Scientist: The target is a helix-turn-helix domain-containing protein from Eubacteriales: METLGRNSRRDSNTVPLWHRYALTITEAAKVFGIGEKQIRHMIQEPGCSYVMYVGRKALIKREPFEEFLKTVVYL

The starting antibody Fv, numbered sequentially along each chain, is: VH: EVKLLESGGGLVQPGGSQKLSCAASGFTFSKYDMSWVRQAPGKGLEWIGEIEAEGDYANYTPSLKDKFIISRDNAKNTLYLQMSKVRSEDTALYYCARTGENDELYWGQGTTLTVSS VL: DIVMTQAAFSNPVTLGTSASISCRSSKSLLDFLGTNQLYWYLQKPGQSPQLLIYQASNRFSGVPDRFSSSGSGTDFTLRISRVEAEDVGVYYCAQGLGPNVTFGGGTKLEIK

Predicted complex (target, then binder):
């Protein structure tokens, strides 16, 4: 059996998304109602406080992202 | 044995379009993210971009985003690179690569694109 | 983008002695889990690149143990003990932190 891709090794998520510390971009889109394309654009801003990387994969830190969204006028 | 075979190179006119292909075998193609990398004659390696295994999202080196479109057909085990408005600077050897579990690249043999000057 | 810097040529070496190739990144390559996202590839003359080292310190399967890598954060070194004629080629470092991959300019290994 061939090795699965990088994204396929995630464990089953038993914690509700709105309780998790870190979300994939797809998960963050579901939780916050912001399109994936927009989130991918947002994390490219220098000094982004709510993105972290495991290798090349972006994860959204839920609480910092929530704090950021409280202050944003435009997306 | 993992094999990646690029094709579709050759001579093209400036301003033209070209589509390169990469035929994959020896692994479950639909489970792996795939990349394109190019190497101009006598120059180093330049990463063009990567498409996710499902084919829903491709990420590109920012300066190349509007020039290249990466796509894949998982039913045909084939990766594609569509190029538009080619220039002499696009003359290069184009490699297909598979992205492994640890983000390492496994490289094909490459196909040469020559843009006439 | 993270800029990867390599010298274009190594110091020339005699067969059977050691060579070192340096790579520096413009920003730390440690990811959130503390893994250095640095990769070494060798491109032998007329061939496609082949993986030597992944994630800064892990030798890829089939790569001889005379290849080793050290460094963390921004400064990395590939060491080749007992250089052989088949080691001739261009050595590239690459970073894999964040959405994009960038390569160093390559270091050509020279034999005296």
């Amino acid at each position: 059996m061939e090795t699965l891709g990088r994204n396929s090794r995630r464990d089953s998520n038993t914690v509700p998304l709105w309780h998790r510390y870190a979300l994939t971009i797809t998960e963050a889109a579901k939780v916050f109602g912001i399109g994936e394309k927009q989130i991918r654009h947002m994390i490219q801003e220098p000094g982004c406080s709510y993105v972290m990387y495991v290798g090349r994969k972006a994860l959204i830190k839920r609480e910092p992202f929530e704090e950021f969204l409280k202050t944003v006028v435009y997306l | 044995e993992v094999k990646l075979l690029e094709s579709g190179g050759g001579l093209v006119q400036p301003g033209g379009s070209q589509k390169l292909s990469c035929a994959a075998s020896g692994f479950t193609f639909s489970k792996y993210d795939m990349s394109w990398v190019r190497q101009a004659p006598g120059k180093g390696l330049e990463w063009i971009g990567e498409i996710e295994a499902e084919g829903d999202y491709a990420n590109y080196t920012p300066s190349l985003k509007d020039k290249f479109i990466i796509s894949r057909d998982n039913a045909k085990n084939t990766l594609y690179l569509q190029m538009s408005k080619v220039r002499s600077e696009d003359t290069a050897l184009y490699y297909c690569a598979r992205t492994g579990e640890n983000d390492e690249l496994y490289w094909g043999q490459g196909t040469t694109l020559t843009v006439s000057s | 983008d993270i800029v990867m810097t390599q010298a274009a040529f190594s110091n020339p070496v005699t067969l059977g002695t050691s060579a070192s190739i340096s790579c520096r990144s413009s920003k730390s390559l440690l990811d959130f889990l503390g893994t250095n996202q640095l990769y070494w590839y060798l491109q032998k003359p007329g061939q496609s690149p082949q993986l030597l080292i992944y994630q800064a310190s892990n030798r890829f399967s089939g790569v001889p143990d005379r290849f080793s890598s050290s460094g963390s954060g921004t400064d990395f070194t590939l060491r080749i003990s007992r250089v052989e004629a088949e080691d001739v080629g261009v050595y590239y470092c690459a970073q894999g932190l964040g959405p994009n991959v960038t390569f160093g300019g390559g270091t050509k290994l020279e034999i005296k």

Colleague: However plausible they seem, all structures and binding effects here are computed, not measured.

Scientist: With H: and L: marking the antibody's heavy and light chains, and target residues unprefixed, what do H:Gly26Ser and H:Phe27Thr do?

Colleague: Predicted binding is essentially unchanged. Neither position keeps a steady contact with the target, before or after. The starting design remains the reference, the best so far, on which each trial builds.

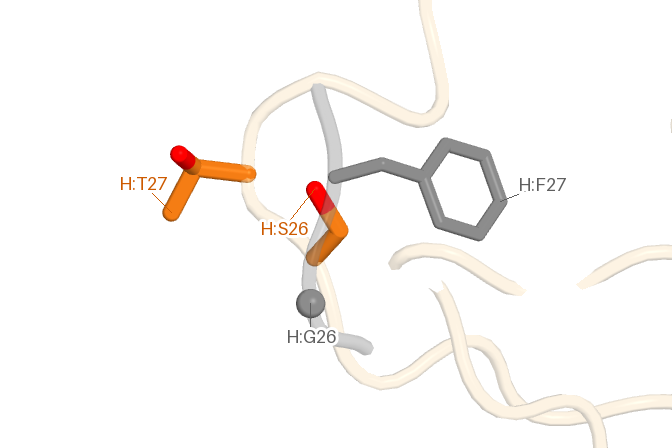
H:Gly26Ser and H:Phe27Thr, with old side chains gray and new ones orange; target residues, blue elsewhere, are too distant to appear. In every panel, a dashed line is a polar contact in that particular model; the description keeps to bonds found in a majority of the models.

Scientist: What about H:Gly26Arg, L:Asp31Gly and L:Gly96Ser?

Colleague: That combination underperforms in silico. In the reference, L:Asp31 rests against Val54 and hydrogen-bonds to the Gly55 backbone, while L:Gly96 pairs backbones with Arg56. The variant has no reliable pose, so blaming the lost aspartate side chain is only an inference.

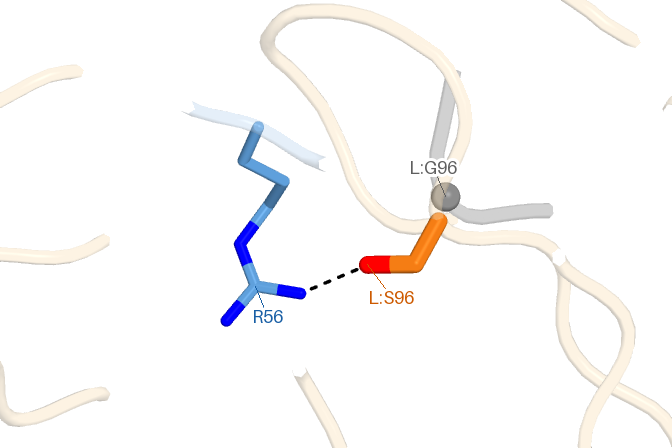
L:Gly96Ser beside target Arg56.

Scientist: And H:Gly55Lys, H:Thr99Tyr and L:Leu30Ile?

Colleague: These swaps are predicted to improve binding, and the variant becomes the reference. Where glycine had no steady partner, H:Lys55 hydrogen-bonds to Thr26 and forms a salt bridge with Glu36. H:Thr99 lay against Arg6, whereas H:Tyr99 meets Arg56, and aromatic rings suit arginine's flat charged group. Neither L:Leu30 nor L:Ile30 engages the target.

The pose also shifts: H:Asp33 and H:Asp103 gain salt bridges to Arg56, which loses its hydrogen bond with L:Pro99 and its packing with L:Val101. No single swap can take the credit.

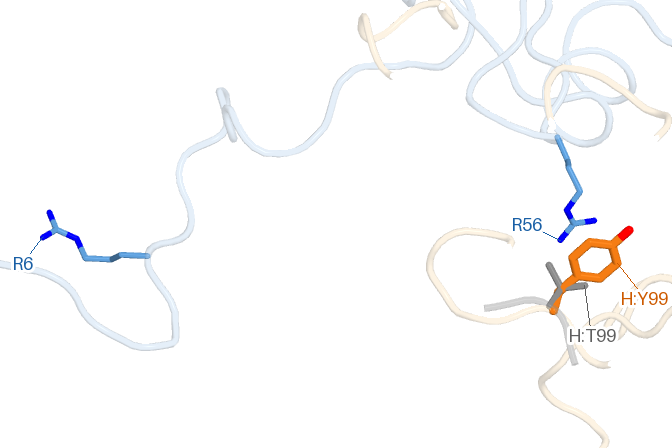
H:Thr99Tyr with target Arg6 and Arg56.

Scientist: How do H:Asp33Tyr, H:Glu50Tyr and L:Asp31Phe fare?

Colleague: They are predicted to destabilize the complex severely. Both heavy-chain acids formed salt bridges with Arg56, and L:Asp31 bonded to the Gly55 backbone. No dependable pose emerges, plausibly because bulky, neutral rings cannot replace those carboxylates.

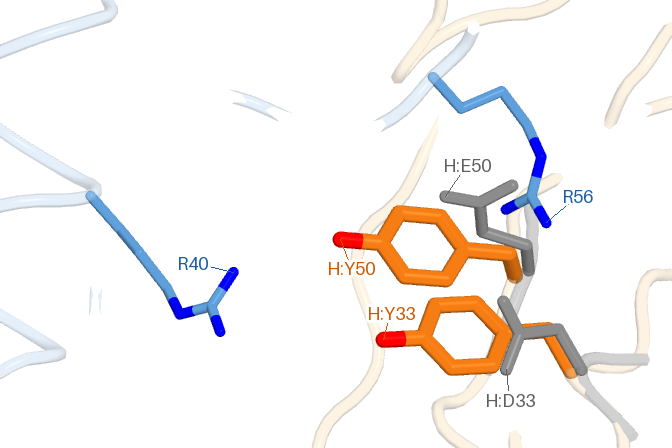
H:Asp33Tyr and H:Glu50Tyr, overlaid on the earlier pose, with target Arg40 and Arg56.

Scientist: What happens with L:Phe32Met and L:Leu97Ala?

Colleague: The modelled interaction gets weaker. Methionine keeps phenylalanine's contacts with Met52 and Val54 and its backbone bond to Tyr53, while alanine loses leucine's glancing touch on Tyr53. Elsewhere, Arg56 gains a backbone bond with L:Gly96 but loses packing with H:Asp33. Reduced hydrophobic bulk may matter, though the contacts give no clear explanation.

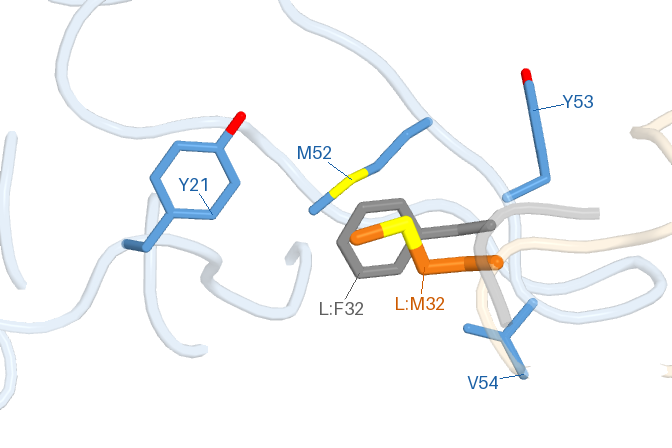
L:Phe32Met with target Tyr21, Met52, Tyr53 and Val54.

Scientist: And L:Pro99Leu with L:Asn100Tyr?

Colleague: The pair outperforms in silico and joins the reference. In CDR-L3, proline contacted only Tyr53, but leucine also reaches Ile43 and Gln44 on a target helix. L:Tyr100 grazes Gln44, where asparagine had no lasting contact. Leucine's wider nonpolar coverage is a likely reason, although the trial doesn't separate the swaps.

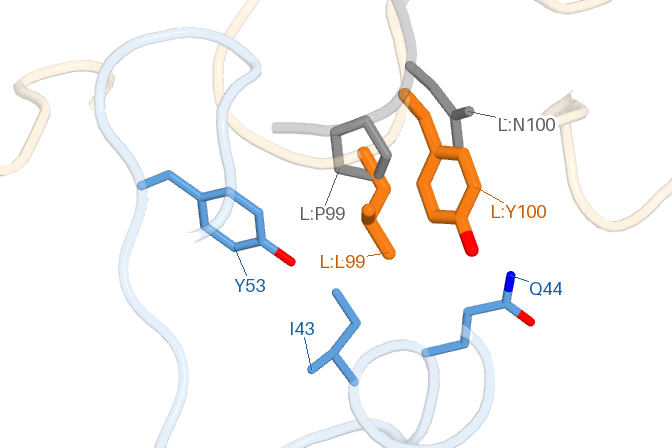
L:Pro99Leu and L:Asn100Tyr with target Ile43, Gln44 and Tyr53.

Scientist: What comes of L:Phe32Leu, L:Gln37Trp and L:Gly96Glu?

Colleague: They are predicted to impair binding greatly. L:Phe32 covered Met52 and Val54, L:Gln37 sat against Gly55, and L:Gly96 skimmed Gly55 and Arg56. Tryptophan and glutamate may crowd that target loop, but there is no trustworthy pose to check.

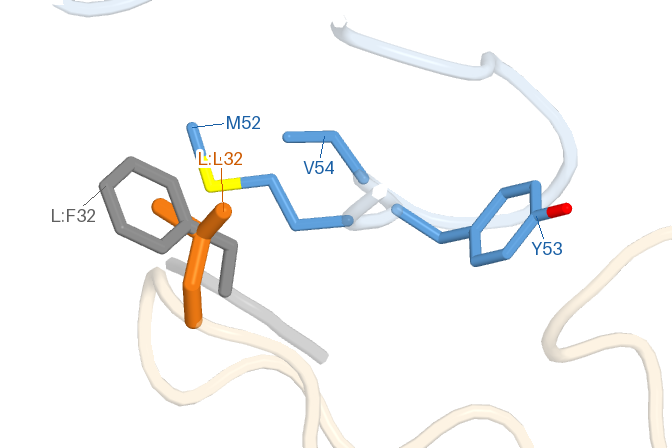
L:Phe32Leu, overlaid on the earlier pose, with target Met52, Tyr53 and Val54.

Scientist: How about H:Asp33Val and L:Gly98Glu?

Colleague: The modelled interaction gets much weaker, and the antibody's placement becomes uncertain. Valine cannot keep aspartate's salt bridge to Arg56. L:Gly98 paired backbones with Gly55, a close approach that a side chain might obstruct.

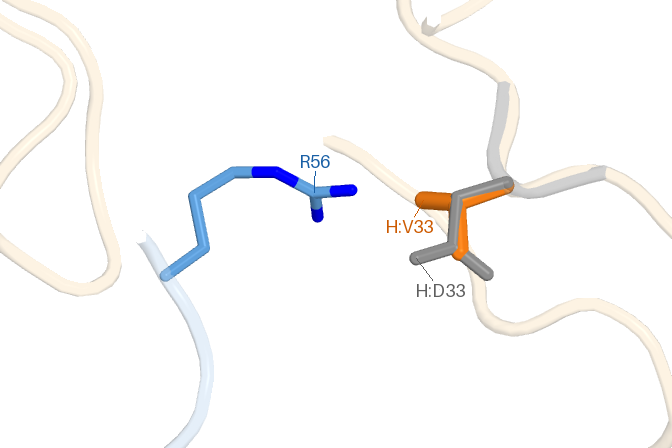
H:Asp33Val, overlaid on the earlier pose, with target Arg56.

Scientist: And H:Tyr99Leu with L:Leu99Tyr?

Colleague: This trial underperforms badly in silico. It removes the ring beside Arg56 and puts a larger, stiffer group where leucine met Ile43, Gln44 and Tyr53. Either could be responsible, and the new contacts are unresolved.

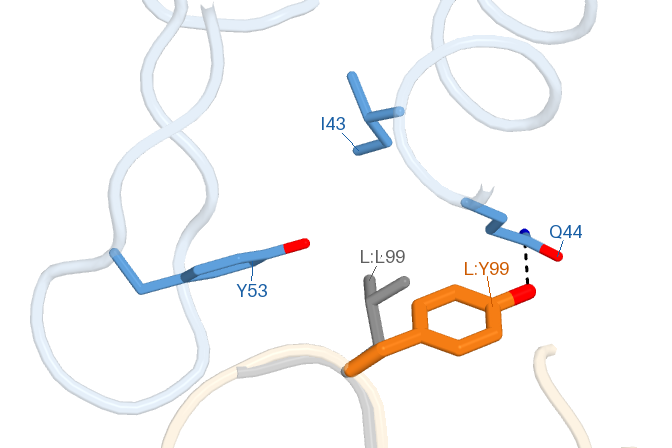
L:Leu99Tyr with target Ile43, Gln44 and Tyr53.

Scientist: What do L:Leu33Lys and L:Gly96Ala do?

Colleague: They are predicted to stabilize the complex, so both enter the reference. Lysine lies against Val54 as leucine did, presumably through its hydrocarbon stem. L:Ala96 nestles against Arg56, which glycine only brushed. A methyl group may fill a small gap less suited to polar serine or glutamate, but each of those three swaps comes with others.

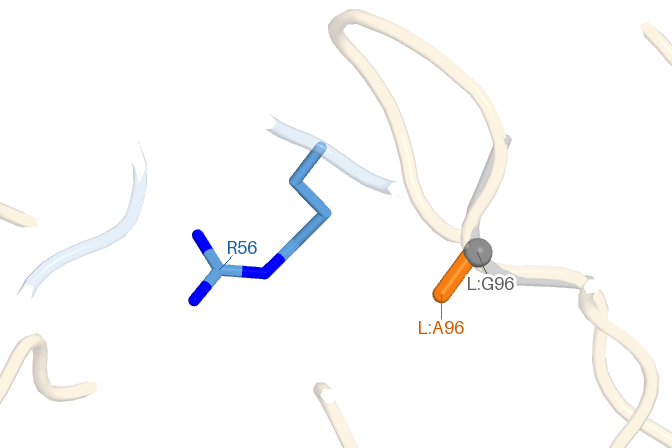
L:Gly96Ala with target Arg56, the old binder overlaid on the new pose.

Scientist: What about H:Asn59Thr and H:Glu101Tyr?

Colleague: They are predicted to impair binding sharply, leaving no credible pose. H:Asn59 hydrogen-bonded to Gln44, and H:Glu101 leaned on Leu4. Threonine may be too short for that bond, while tyrosine removes a negative charge near an arginine-rich target segment.

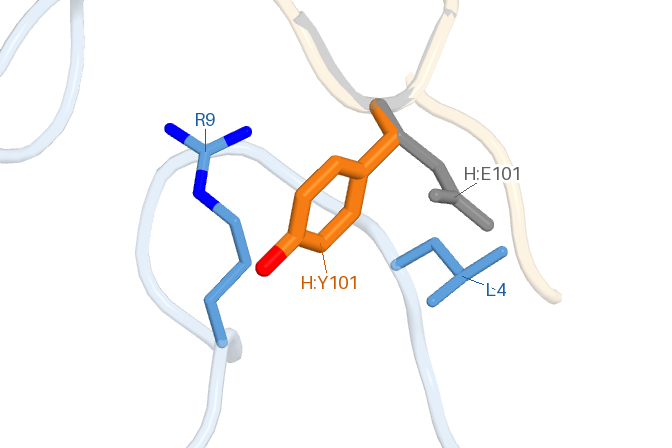
H:Glu101Tyr, overlaid on the earlier pose, with target Leu4 and Arg9.

Scientist: And H:Asp33Tyr with H:Asp103Asn?

Colleague: The modelled interaction gets far weaker. Both aspartates formed salt bridges with Arg56, and H:Asp103 had another with Arg9. In a shifted pose, H:Tyr33 contacts Arg56 and Lys57, and H:Asn103 bonds to the Gly55 backbone. The CDR-L3 backbone gains hydrogen bonds to Arg56, but L:Asp31 lets go of Val54 and Gly55, and L:Phe32 loses its bond to Tyr53. Neutral contacts seem a poor substitute for charge pairing here.

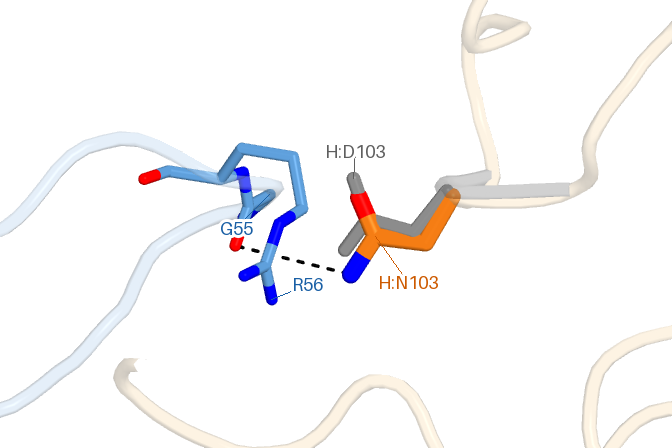
H:Asp103Asn with target Gly55 and Arg56, the old binder overlaid on the new pose.

Scientist: How do H:Lys31His and L:Val101Ala turn out?

Colleague: In silico they underperform by a wide margin, with no settled pose. H:Lys31 paired backbones with Leu4, which histidine could also do, and L:Val101 hardly reached Arg56. These contacts don't explain so large a loss.

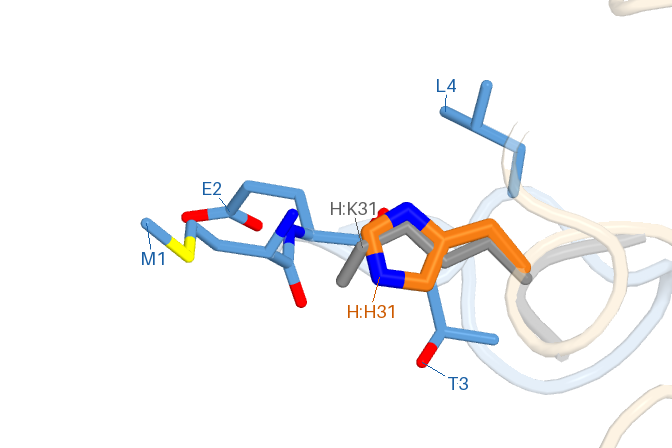
H:Lys31His, overlaid on the earlier pose, with target Met1 through Leu4.

Scientist: What of H:Asp33Trp, H:Glu52Leu and H:Tyr99Asp?

Colleague: Together they are predicted to destabilize the complex greatly. H:Asp33 engaged Gly5, Arg6 and Arg56; H:Glu52 hydrogen-bonded to Asn7 and paired its charge with Arg40; H:Tyr99 flanked Arg56. The new arrangement is unclear, but the added aspartate apparently cannot make up for the lost acids and ring.

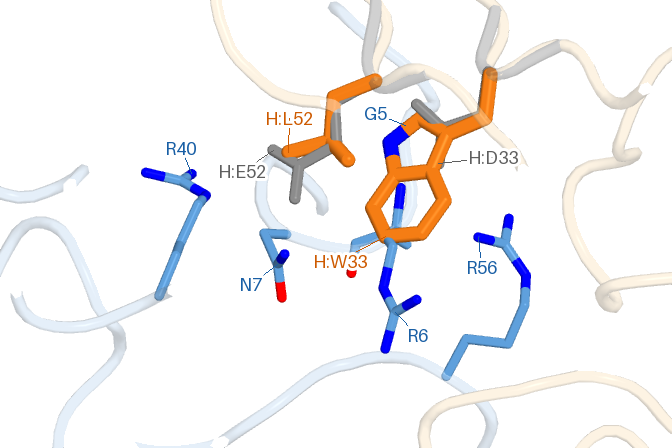
H:Asp33Trp and H:Glu52Leu, overlaid on the earlier pose, with target Gly5, Arg6, Asn7, Arg40 and Arg56.

Scientist: And H:Glu52Tyr with H:Glu54His?

Colleague: The modelled interaction weakens drastically, and no convincing pose remains. In CDR-H2, H:Glu52 sat among Arg6, Asn7 and Arg40, and H:Glu54 touched Thr3. Removing both acids probably spoils the match to this positively charged surface.

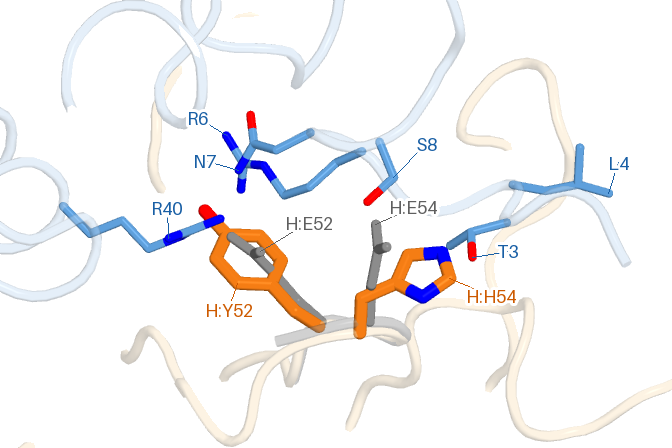
H:Glu52Tyr and H:Glu54His, overlaid on the earlier pose, with target residues including Thr3, Arg6, Asn7 and Arg40.

Scientist: What happens with H:Asp103Tyr and L:Gly98Phe?

Colleague: These swaps are predicted to impair binding severely. H:Asp103 held Arg9 and Arg56 by charge, while the L:Gly98 backbone bonded to Arg6 and Gly55. Lost charge and crowding are reasonable guesses, though the variant cannot be placed reliably.

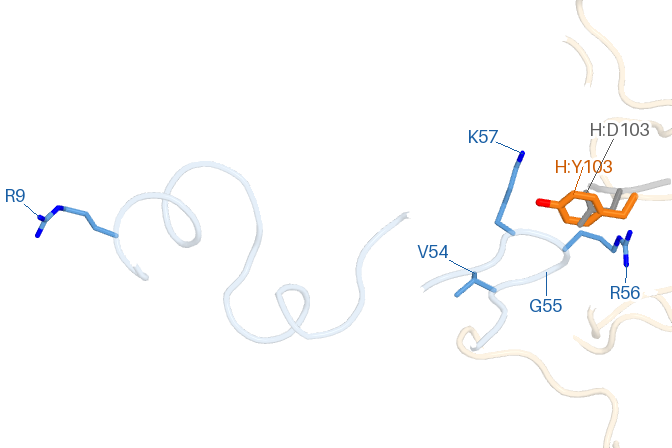
H:Asp103Tyr with target Arg9 and Val54 through Lys57.

Scientist: How about H:Asp33Lys, L:Phe32Trp and L:Leu97Tyr?

Colleague: The variant heavily underperforms the reference in silico, and its geometry is uncertain. Lysine could repel Arg56, which aspartate attracted. The larger rings may also fit poorly where L:Phe32 met Met52 and Val54 and L:Leu97 grazed Tyr53 and Gly55.

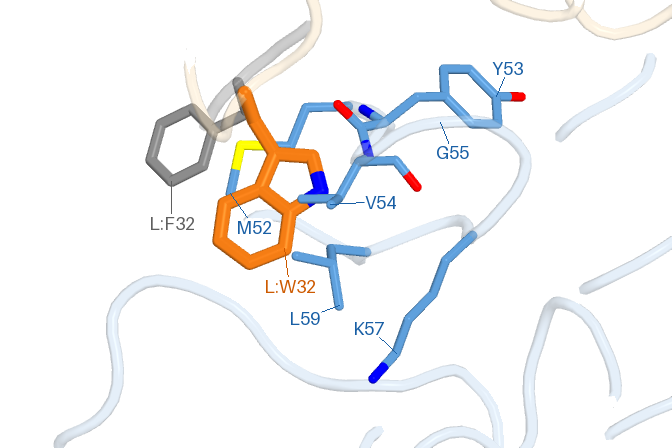
L:Phe32Trp, overlaid on the earlier pose, with target Met52 through Gly55, Lys57 and Leu59.

Scientist: Which design is best overall?

Colleague: The one carrying H:Gly55Lys, H:Thr99Tyr, L:Leu30Ile, L:Leu33Lys, L:Gly96Ala, L:Pro99Leu and L:Asn100Tyr. It far outperforms the start in silico, with moderate confidence in its predicted interface.

Its sequence is: VH: EVKLLESGGGLVQPGGSQKLSCAASGFTFSKYDMSWVRQAPGKGLEWIGEIEAEKDYANYTPSLKDKFIISRDNAKNTLYLQMSKVRSEDTALYYCARYGENDELYWGQGTTLTVSS VL: DIVMTQAAFSNPVTLGTSASISCRSSKSLIDFKGTNQLYWYLQKPGQSPQLLIYQASNRFSGVPDRFSSSGSGTDFTLRISRVEAEDVGVYYCAQALGLYVTFGGGTKLEIK

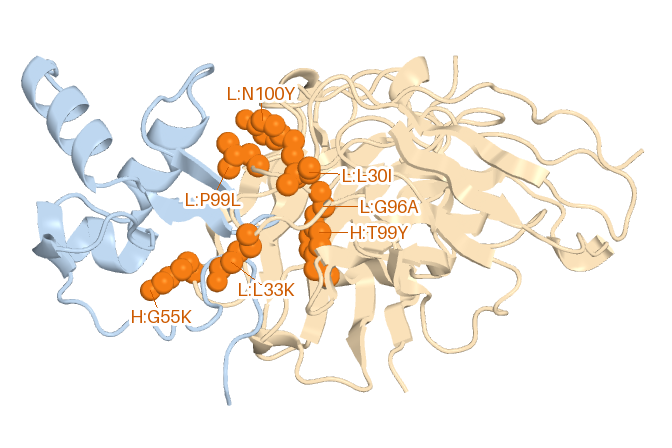
The final complex, with the target pale blue, the binder pale orange and side chains that differ from the start as orange spheres.

Scientist: So what does this target want from a binder?

Colleague: The predictions favor acids facing its arginines: H:Asp33, H:Glu50 and H:Asp103 around Arg56, with H:Glu50 also meeting Arg6, H:Asp103 meeting Arg9, and H:Glu52 meeting Arg40. They also favor a positive H:Lys55 opposite Glu36, an aromatic H:Tyr99 and a small L:Ala96 beside Arg56, and hydrophobic cover from L:Phe32 over Met52 and Val54 and from L:Leu99 over Ile43 and Tyr53.

Because the swaps come in groups, these individual preferences are inferences. Still, the predictions argue against neutralizing or reversing those acids, giving up the bond from L:Asp31 to Gly55, or adding large side chains at L:Gln37, L:Ala96 and L:Gly98, where the antibody closely approaches the loop carrying Gly55 and Arg56.